The target was a DUF4298 domain-containing protein from uncultured Oscillibacter sp.

Target sequence: MNQIERITRMENLLNEAKAAAAALDQALDRYAAAREGLAELEACCGGGEWMRDFEDDSAGELPRDLRRGVLSEDAVYDLLTDHDRLLKRMKKLGEGRIRPCLKKGKTPSLGIFFRQDCVDWT

Starting nanobody, numbered sequentially: DVQLQESGGGLVQAGGSLRLSCAASGSIDSIKLLGWWRQAPGKEREFVARILLIVGTLLADSVKGRFTISIDSAENTLALQMNRLKPEDTAVYYCFAVRRKIYWGQGTQVTVSS

Folding the sequences together gives this model.
């Protein structure tokens, strides 16, 4: 790989990583805002009021055009288990350091910090 | 179809404990939501507790700290441990499971005397 090819590859890696980080940051903001709603859904599902609403729906007493996916225990269950899976996925992503890191005794030219067993930048 | 069979009801003095069990059979592989309601004479049914598998439990405020809901998956049984029972806990206790509709047990009587 010649010099231009190496620089181009690294430039593409930088741009893709920046785009992915920005998208994740926005998604985390949106998900954090939804967090209280997840707690409310968990407290609602299968509770007394939910069960009464479920029975009323089964008896045909709710408007036919009412959106009521929330009266499916599967819908709420699937969302809450996805939440748990996403938390575990995020924890796993956060446990590893980026493979390259700065070794003790080297001054970082870019001010970047990595895991203690990082690759030497030389 | 799902069939539910309660057991463990009876007469106990105030402050005592009882453990209710609910055996589930039939098409139970996809059930994720199970729990207990109760109905005292002359009163409306009252939610007691539910378990949403893997996710967690919910108890009515009136029984928090006194009752515990659990599942023995090896035996396909739902349990309600009732401690520090009060006369106000006197009721018929019904086990339920939800899978597209609500399945109910026949009920078991719990009587708490002063």
């Amino acid at each position: 790989m010649n010099q231009i090819e190496r620089i181009t590859r690294m430039e593409n890696l930088l741009n893709e990583a920046k785009a992915a980080a920005a998208a994740l940051d926005q998604a985390l903001d949106r998900y954090a805002a939804a967090r209280e709603g997840l707690a409310e859904l968990e407290a609602c599902c299968g509770g007394g009021e939910w069960m009464r609403d479920f029975e009323d729906d089964s008896a045909g007493e709710l408007p036919r055009d009412l959106r009521r996916g929330v009266l499916s225990e599967d819908a709420v269950y699937d969302l809450l288990t996805d939440h748990d899976r996403l938390l575990k996925r995020m924890k796993k992503l956060g446990e590893g350091r980026i493979r390259p890191c700065l070794k003790k005794g080297k001054t970082p030219s870019l001010g970047i910090f990595f895991r203690q067993d990082c690759v030497d930048w030389t | 179809d799902v069939q539910l069979q309660e057991s463990g009801g009876g007469l106990v003095q105030a402050g005592g404990s009882l453990r209710l069990s609910c055996a589930a059979s039939g098409s139970i592989d996809s059930i994720k939501l199970l729990g207990w309601w109760r109905q005292a004479p002359g009163k409306e049914r009252e939610f007691v507790a539910r378990i949403l598998l893997i996710v967690g439990t919910l108890l009515a405020d009136s029984v928090k700290g006194r009752f515990t809901i659990s599942i023995d998956s090896a035996e396909n049984t739902l349990a309600l441990q009732m401690n520090r029972l009060k006369p106000e806990d006197t009721a018929v206790y019904y086990c339920f499971a939800v899978r597209r509709k609500i399945y109910w047990g026949q009920g078991t009587q719990v009587t708490v005397s002063s």

Every structure and binding change here came from computation, and none was measured.

The first mutant was V98D+R99S, in the binder's CDR3. V98 had packed on target M51, F54 and E73, and R99 had paired with target D74. With these mutations, predicted binding went down sharply. No reliable pose emerged; plausibly, aspartate suited neither the hydrophobic patch nor the nearby acids.

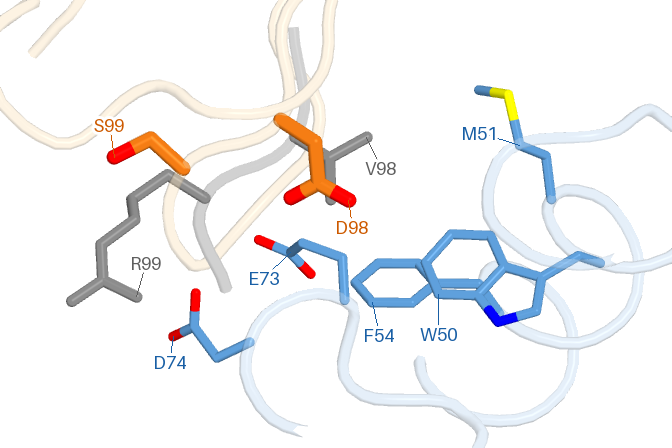
V98D+R99S near target M51, F54, E73 and D74, with old side chains gray, new ones orange and target residues blue. Here and below, any dashes link polar atoms that lie close in one sampled model; the text goes by what most predictions agree on, which may be fewer bonds.

Next came R50L+V98L. In CDR2, R50 had hydrogen-bonded to the target backbone at E42 and C45 and formed a salt bridge with E42, while V98 lay against M51 and F54. The pair shifted predicted binding very unfavorably, leaving no dependable pose. Leucine could not supply arginine's polar bonds, a likely cost.

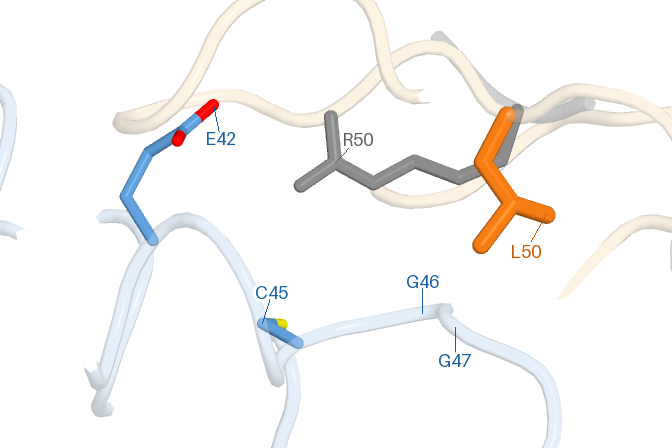
R50L, overlaid on the earlier pose, near target E42, C45 and G46.

L33G+R99W changed a CDR1 leucine resting on target G46 and W50, along with the arginine paired with D74. In the model, it appeared to compromise binding severely. The complex was unresolved, perhaps because both packing and charge pairing had been removed.

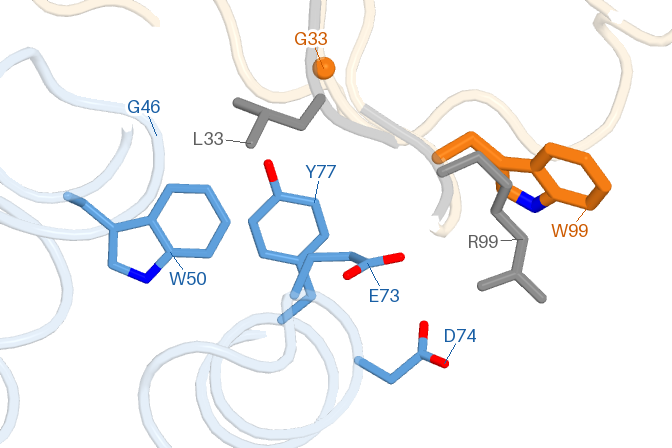
L33G+R99W near target G46, W50 and D74.

R99N+I102F replaced that arginine again, plus a CDR3 isoleucine lying across target M51, F54 and E55. Predicted binding fell steeply, with no trustworthy pose. Asparagine lacked the charge for D74, and the ring may have been too bulky.

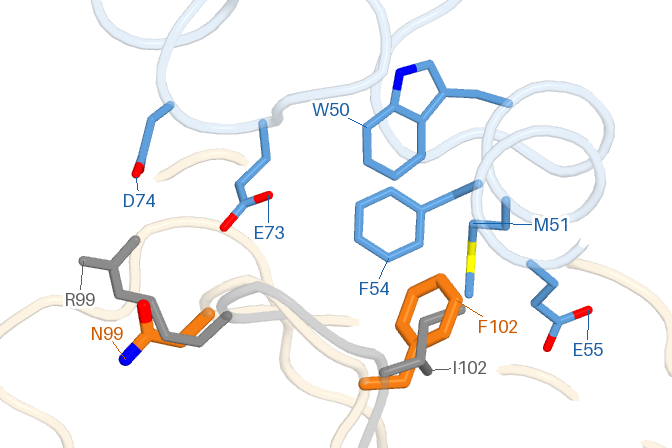
R99N+I102F near target M51, F54, E55 and D74.

K32V+V98H altered a CDR1 lysine that paired with target D74 and packed on Y77, and the valine beside F54. Computed binding shifted unfavorably. The pose was uncertain, though valine could not have kept the salt bridge.

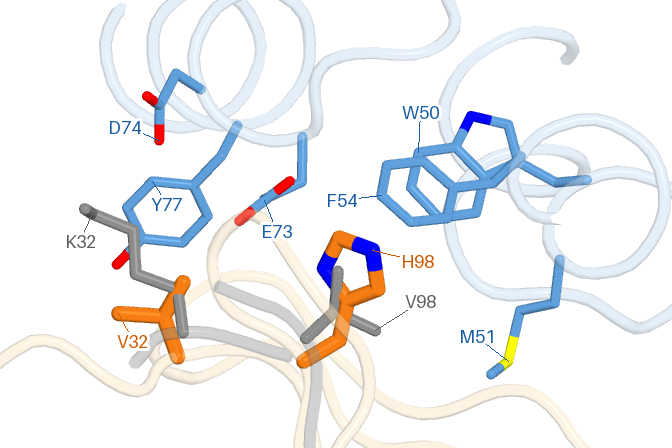
K32V+V98H near target F54, D74 and Y77.

L33A+F96L shrank the binder's contact with target G46 and W50, and the CDR3 ring on M51. It appeared to weaken modelled binding greatly. No convincing pose was found; smaller side chains may have left this surface poorly covered.

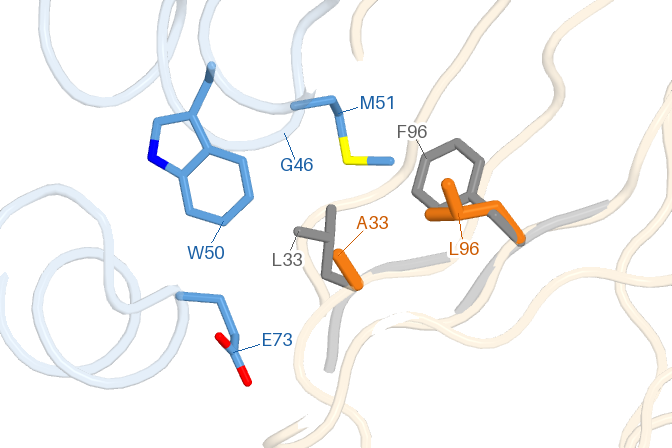
L33A+F96L, overlaid on the earlier pose, near target G46, W50 and M51.

L33I+I54H varied the leucine on target G46 and W50, and a CDR2 residue that only grazed Y77. Predicted binding went up, and this became the incumbent. I33 added target E73 to its contacts, while H54 stayed peripheral. Binder K32 gained a salt bridge to D78 and L53 a backbone hydrogen bond to Y77, though V98 left M51. The branched isoleucine may have seated the loops better.

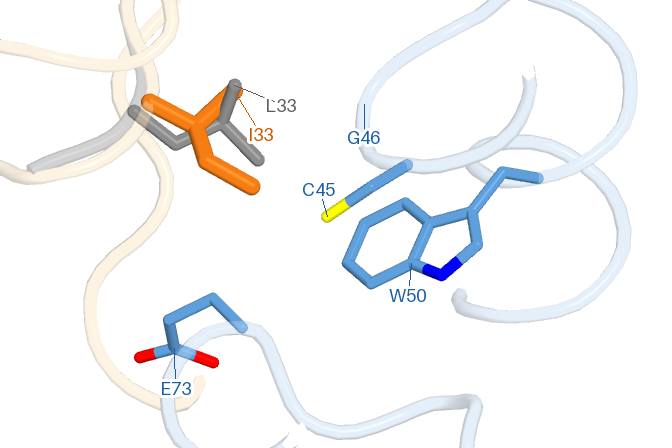
L33I near target G46, W50 and E73.

I33L+F96Y reversed one of those mutations, where I33 touched target G46, W50 and E73, and added a hydroxyl to the ring on M51. In the incumbent, it shifted predicted binding far downward. Y96 hydrogen-bonded to the target's G46 backbone, but L33 lost E73 and binder K32 lost D78, again suggesting that isoleucine helped position CDR1.

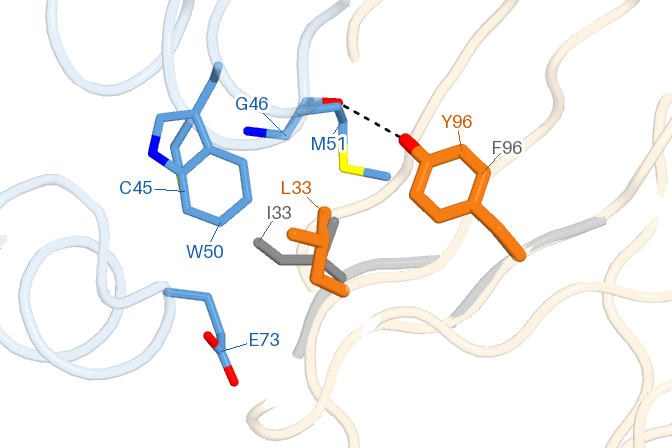
I33L+F96Y near target G46, W50, M51 and E73.

L52V+G56F changed two CDR2 residues, one packed on target C45, the other just brushing E42. The model suggested compromised binding. F56 reached E42 and L80, but V52 made only glancing contact, binder L53 lost its hydrogen bond to Y77, and V55 left E42 and Y77. The ring may have displaced its neighbors.

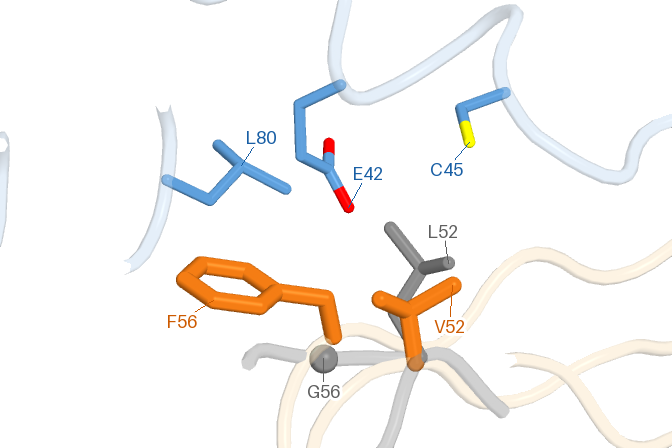
L52V+G56F near target E42, C45 and L80.

R50W+R100H replaced the arginine bonded to the target backbone at E42 and C45, and a CDR3 arginine with a backbone hydrogen bond to E73. Predicted binding dropped heavily, and no credible pose remained. Tryptophan probably could not reproduce R50's bonding.

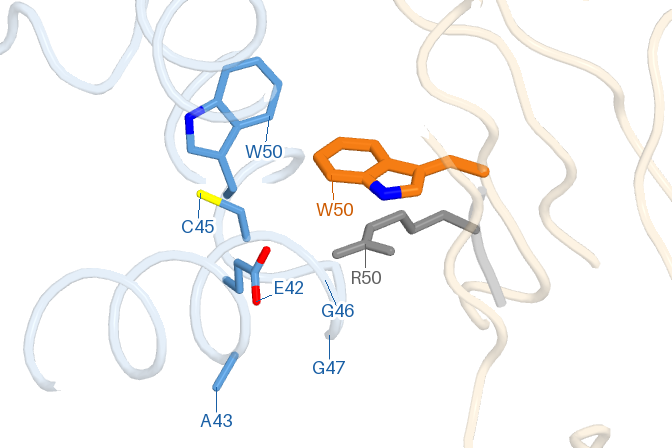
R50W near target E42, C45 and G46.

R50L+L52V changed both CDR2 residues that contacted target C45. Computed binding took a large unfavorable turn, again without a settled pose. Every mutant lacking R50 had fared badly, pointing to a need for its hydrogen bonds, although none had changed it alone.

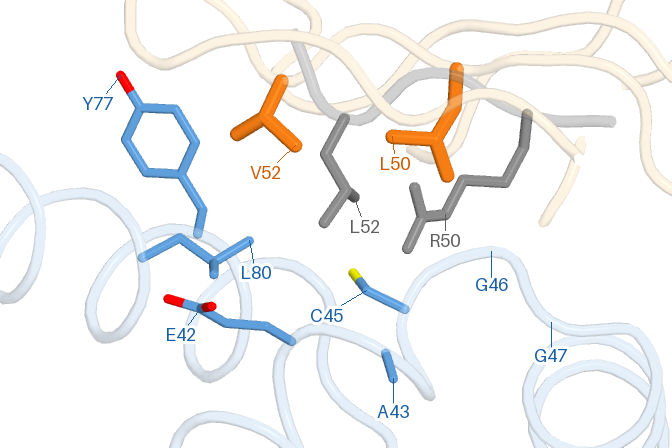
R50L+L52V near target E42, C45 and Y77.

V55I+R99K enlarged a CDR2 valine on target E42, Y77 and L80, and swapped an arginine that by now only skimmed E73. It appeared to boost predicted binding and became the incumbent. I55 kept Y77 and L80 but left E42, K99 stayed marginal, and binder K32 gained packing on E73. Isoleucine may have fitted the hydrophobic patch better, while lysine preserved the positive charge.

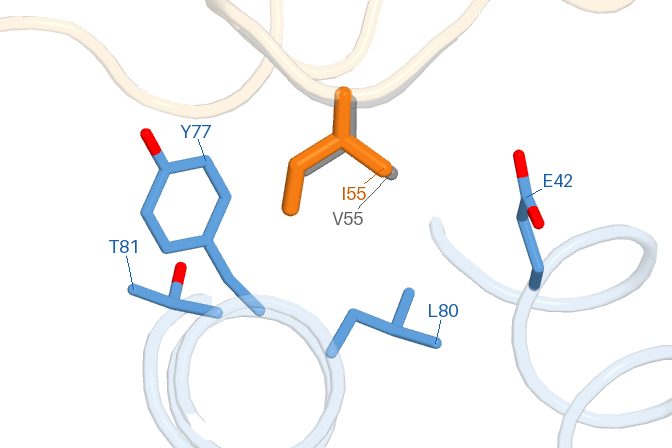
V55I near target E42, Y77 and L80.

L53I+R100V changed residues making backbone hydrogen bonds to target Y77 and E73, respectively. Modelled binding went down. I53 kept its bond, but V100 lost its own, and binder K32 and V98 came off E73. Branching close to the backbone at 100 may have distorted CDR3.

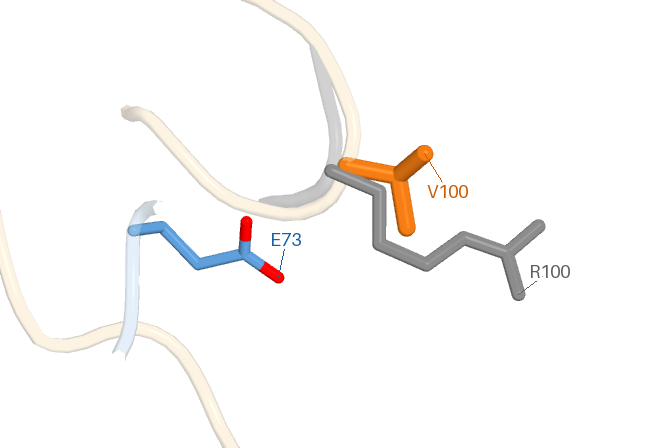
R100V near target E73.

L52V+F96N shortened a leucine now in light contact with target E42, C45, Y77 and L80, and removed the ring on M51. Predicted binding shifted unfavorably. V52 packed on Y77, but N96 scarcely reached M51, and framework W104 lost it too. Although binder V98 regained M51, losing its aromatic cover probably mattered more.

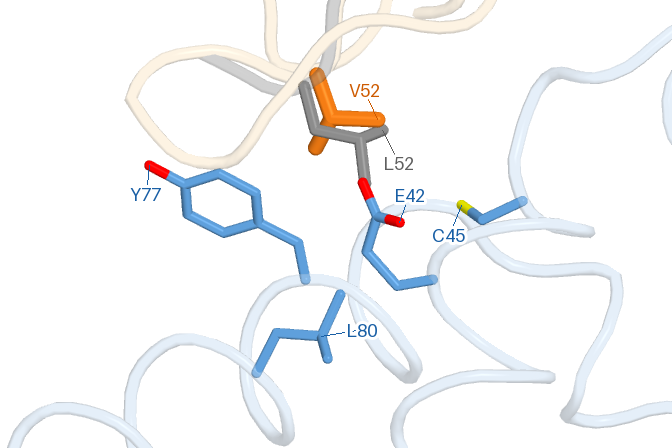
L52V near target E42, C45, Y77 and L80.

K32L+F96Y changed the lysine bridging target D74 and D78, and the ring on M51. By the calculation, binding appeared to suffer. L32 packed on E73, D74 and Y77 without salt bridges, and Y96 again bonded to the G46 backbone. The acidic patch seemed to need charge as well as contact.

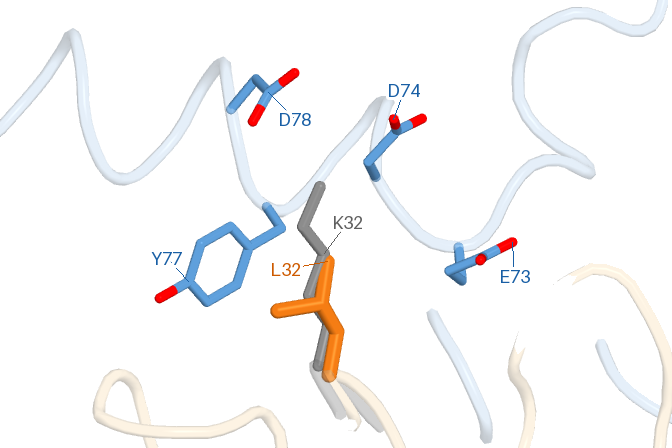
K32L near target E73, D74, Y77 and D78.

L53T+G56S put hydroxyls into CDR2, where L53's backbone bonded to target Y77 and G56 lay at the fringe of E42. Predicted binding rose, giving a new incumbent. T53 kept the backbone bond and S56 hydrogen-bonded to E42. Binder R50 recovered its E42 salt bridge, and L52 packed on Y77. A small hydrogen-bond donor plausibly suited the glutamate better than phenylalanine had.

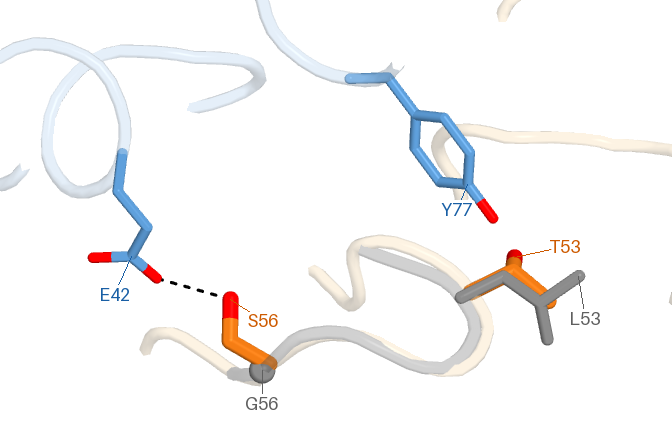
L53T+G56S near target E42 and Y77.

L52F+L58A enlarged the leucine on target Y77 and trimmed a CDR2 leucine loosely touching A43 and G47. The pair moved computed binding unfavorably. F52 spread across E42, C45, V76, Y77 and L80, but A58 made no lasting contact, binder K32 lost E73 and I33 lost W50. The ring may have nudged CDR1 away.

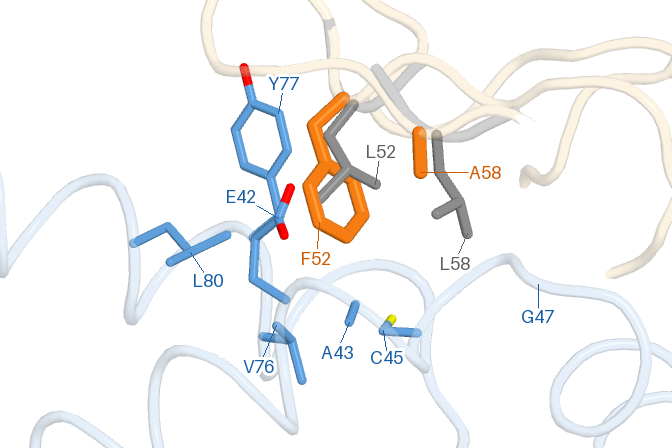
L52F+L58A near target E42, A43, C45, V76, Y77 and L80.

L52Y+I102S changed the same leucine on Y77, and the isoleucine covering target M51, F54 and E55. It appeared to damage predicted binding badly. Y52 packed broadly and bonded to the C45 backbone, while S102 and binder W104 hydrogen-bonded to E55. These bonds probably could not make up for the lost hydrophobic packing at 102.

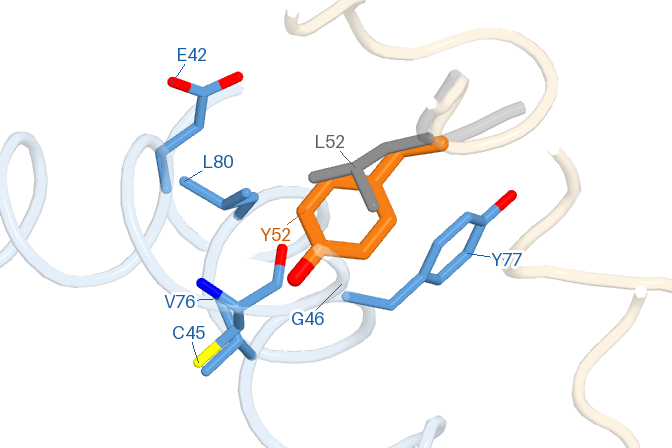
L52Y near target C45, V76, Y77 and L80.

H54G+R100G removed two side chains: H54 had no steady target contact, and R100 held E73 through a backbone hydrogen bond. Predicted binding stayed about where it was, so the incumbent remained. G100 kept the bond and G54 stayed clear of the target, suggesting that neither side chain contributed much.

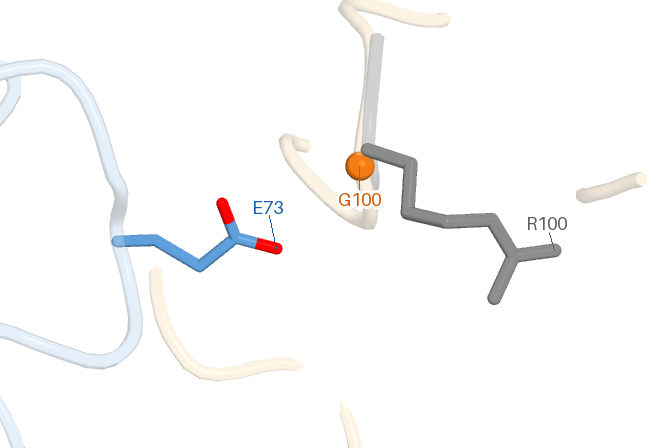
R100G near target E73.

The best design carried L33I+I54H+V55I+R99K+L53T+G56S. It was predicted to bind far better than the start, with a confidently modelled interface.

Final sequence: DVQLQESGGGLVQAGGSLRLSCAASGSIDSIKILGWWRQAPGKEREFVARILTHISTLLADSVKGRFTISIDSAENTLALQMNRLKPEDTAVYYCFAVKRKIYWGQGTQVTVSS

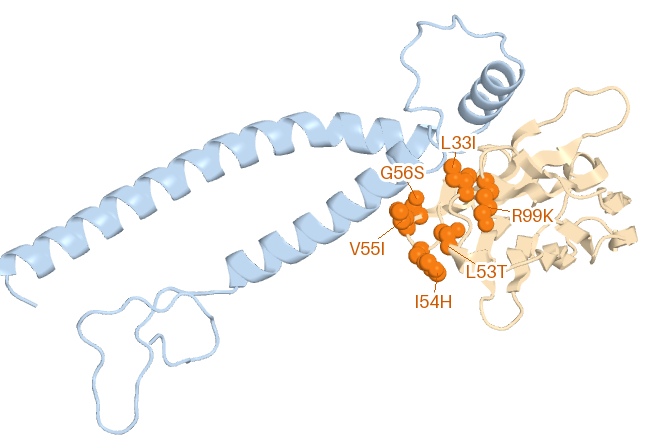
The final complex, target pale blue and binder pale orange, with changed side chains as orange spheres.

So what did this target want? With mutations always paired, single-position preferences remained inferences. The predictions favored positive or hydrogen-bonding partners for its acids: binder K32 for D74 and D78, and R50 with a small S56 for E42. Around target W50, M51 and F54, they favored hydrophobic cover from I33, F96, V98 and I102, supported by the unchanged framework residues W37 and W104. Target Y77 and L80 suited medium aliphatic side chains, L52 and I55.

Binder positions 53 and 100 bonded through the backbone, with threonine and glycine respectively tolerated. Position 54 seemed permissive, and 99 did best staying positive. The predictions argued against removing the charge at 32 or 50, shrinking 33, resizing 52, or making 96, 98 or 102 more polar. Extra contacts did not rescue mutants that gave up these core interactions.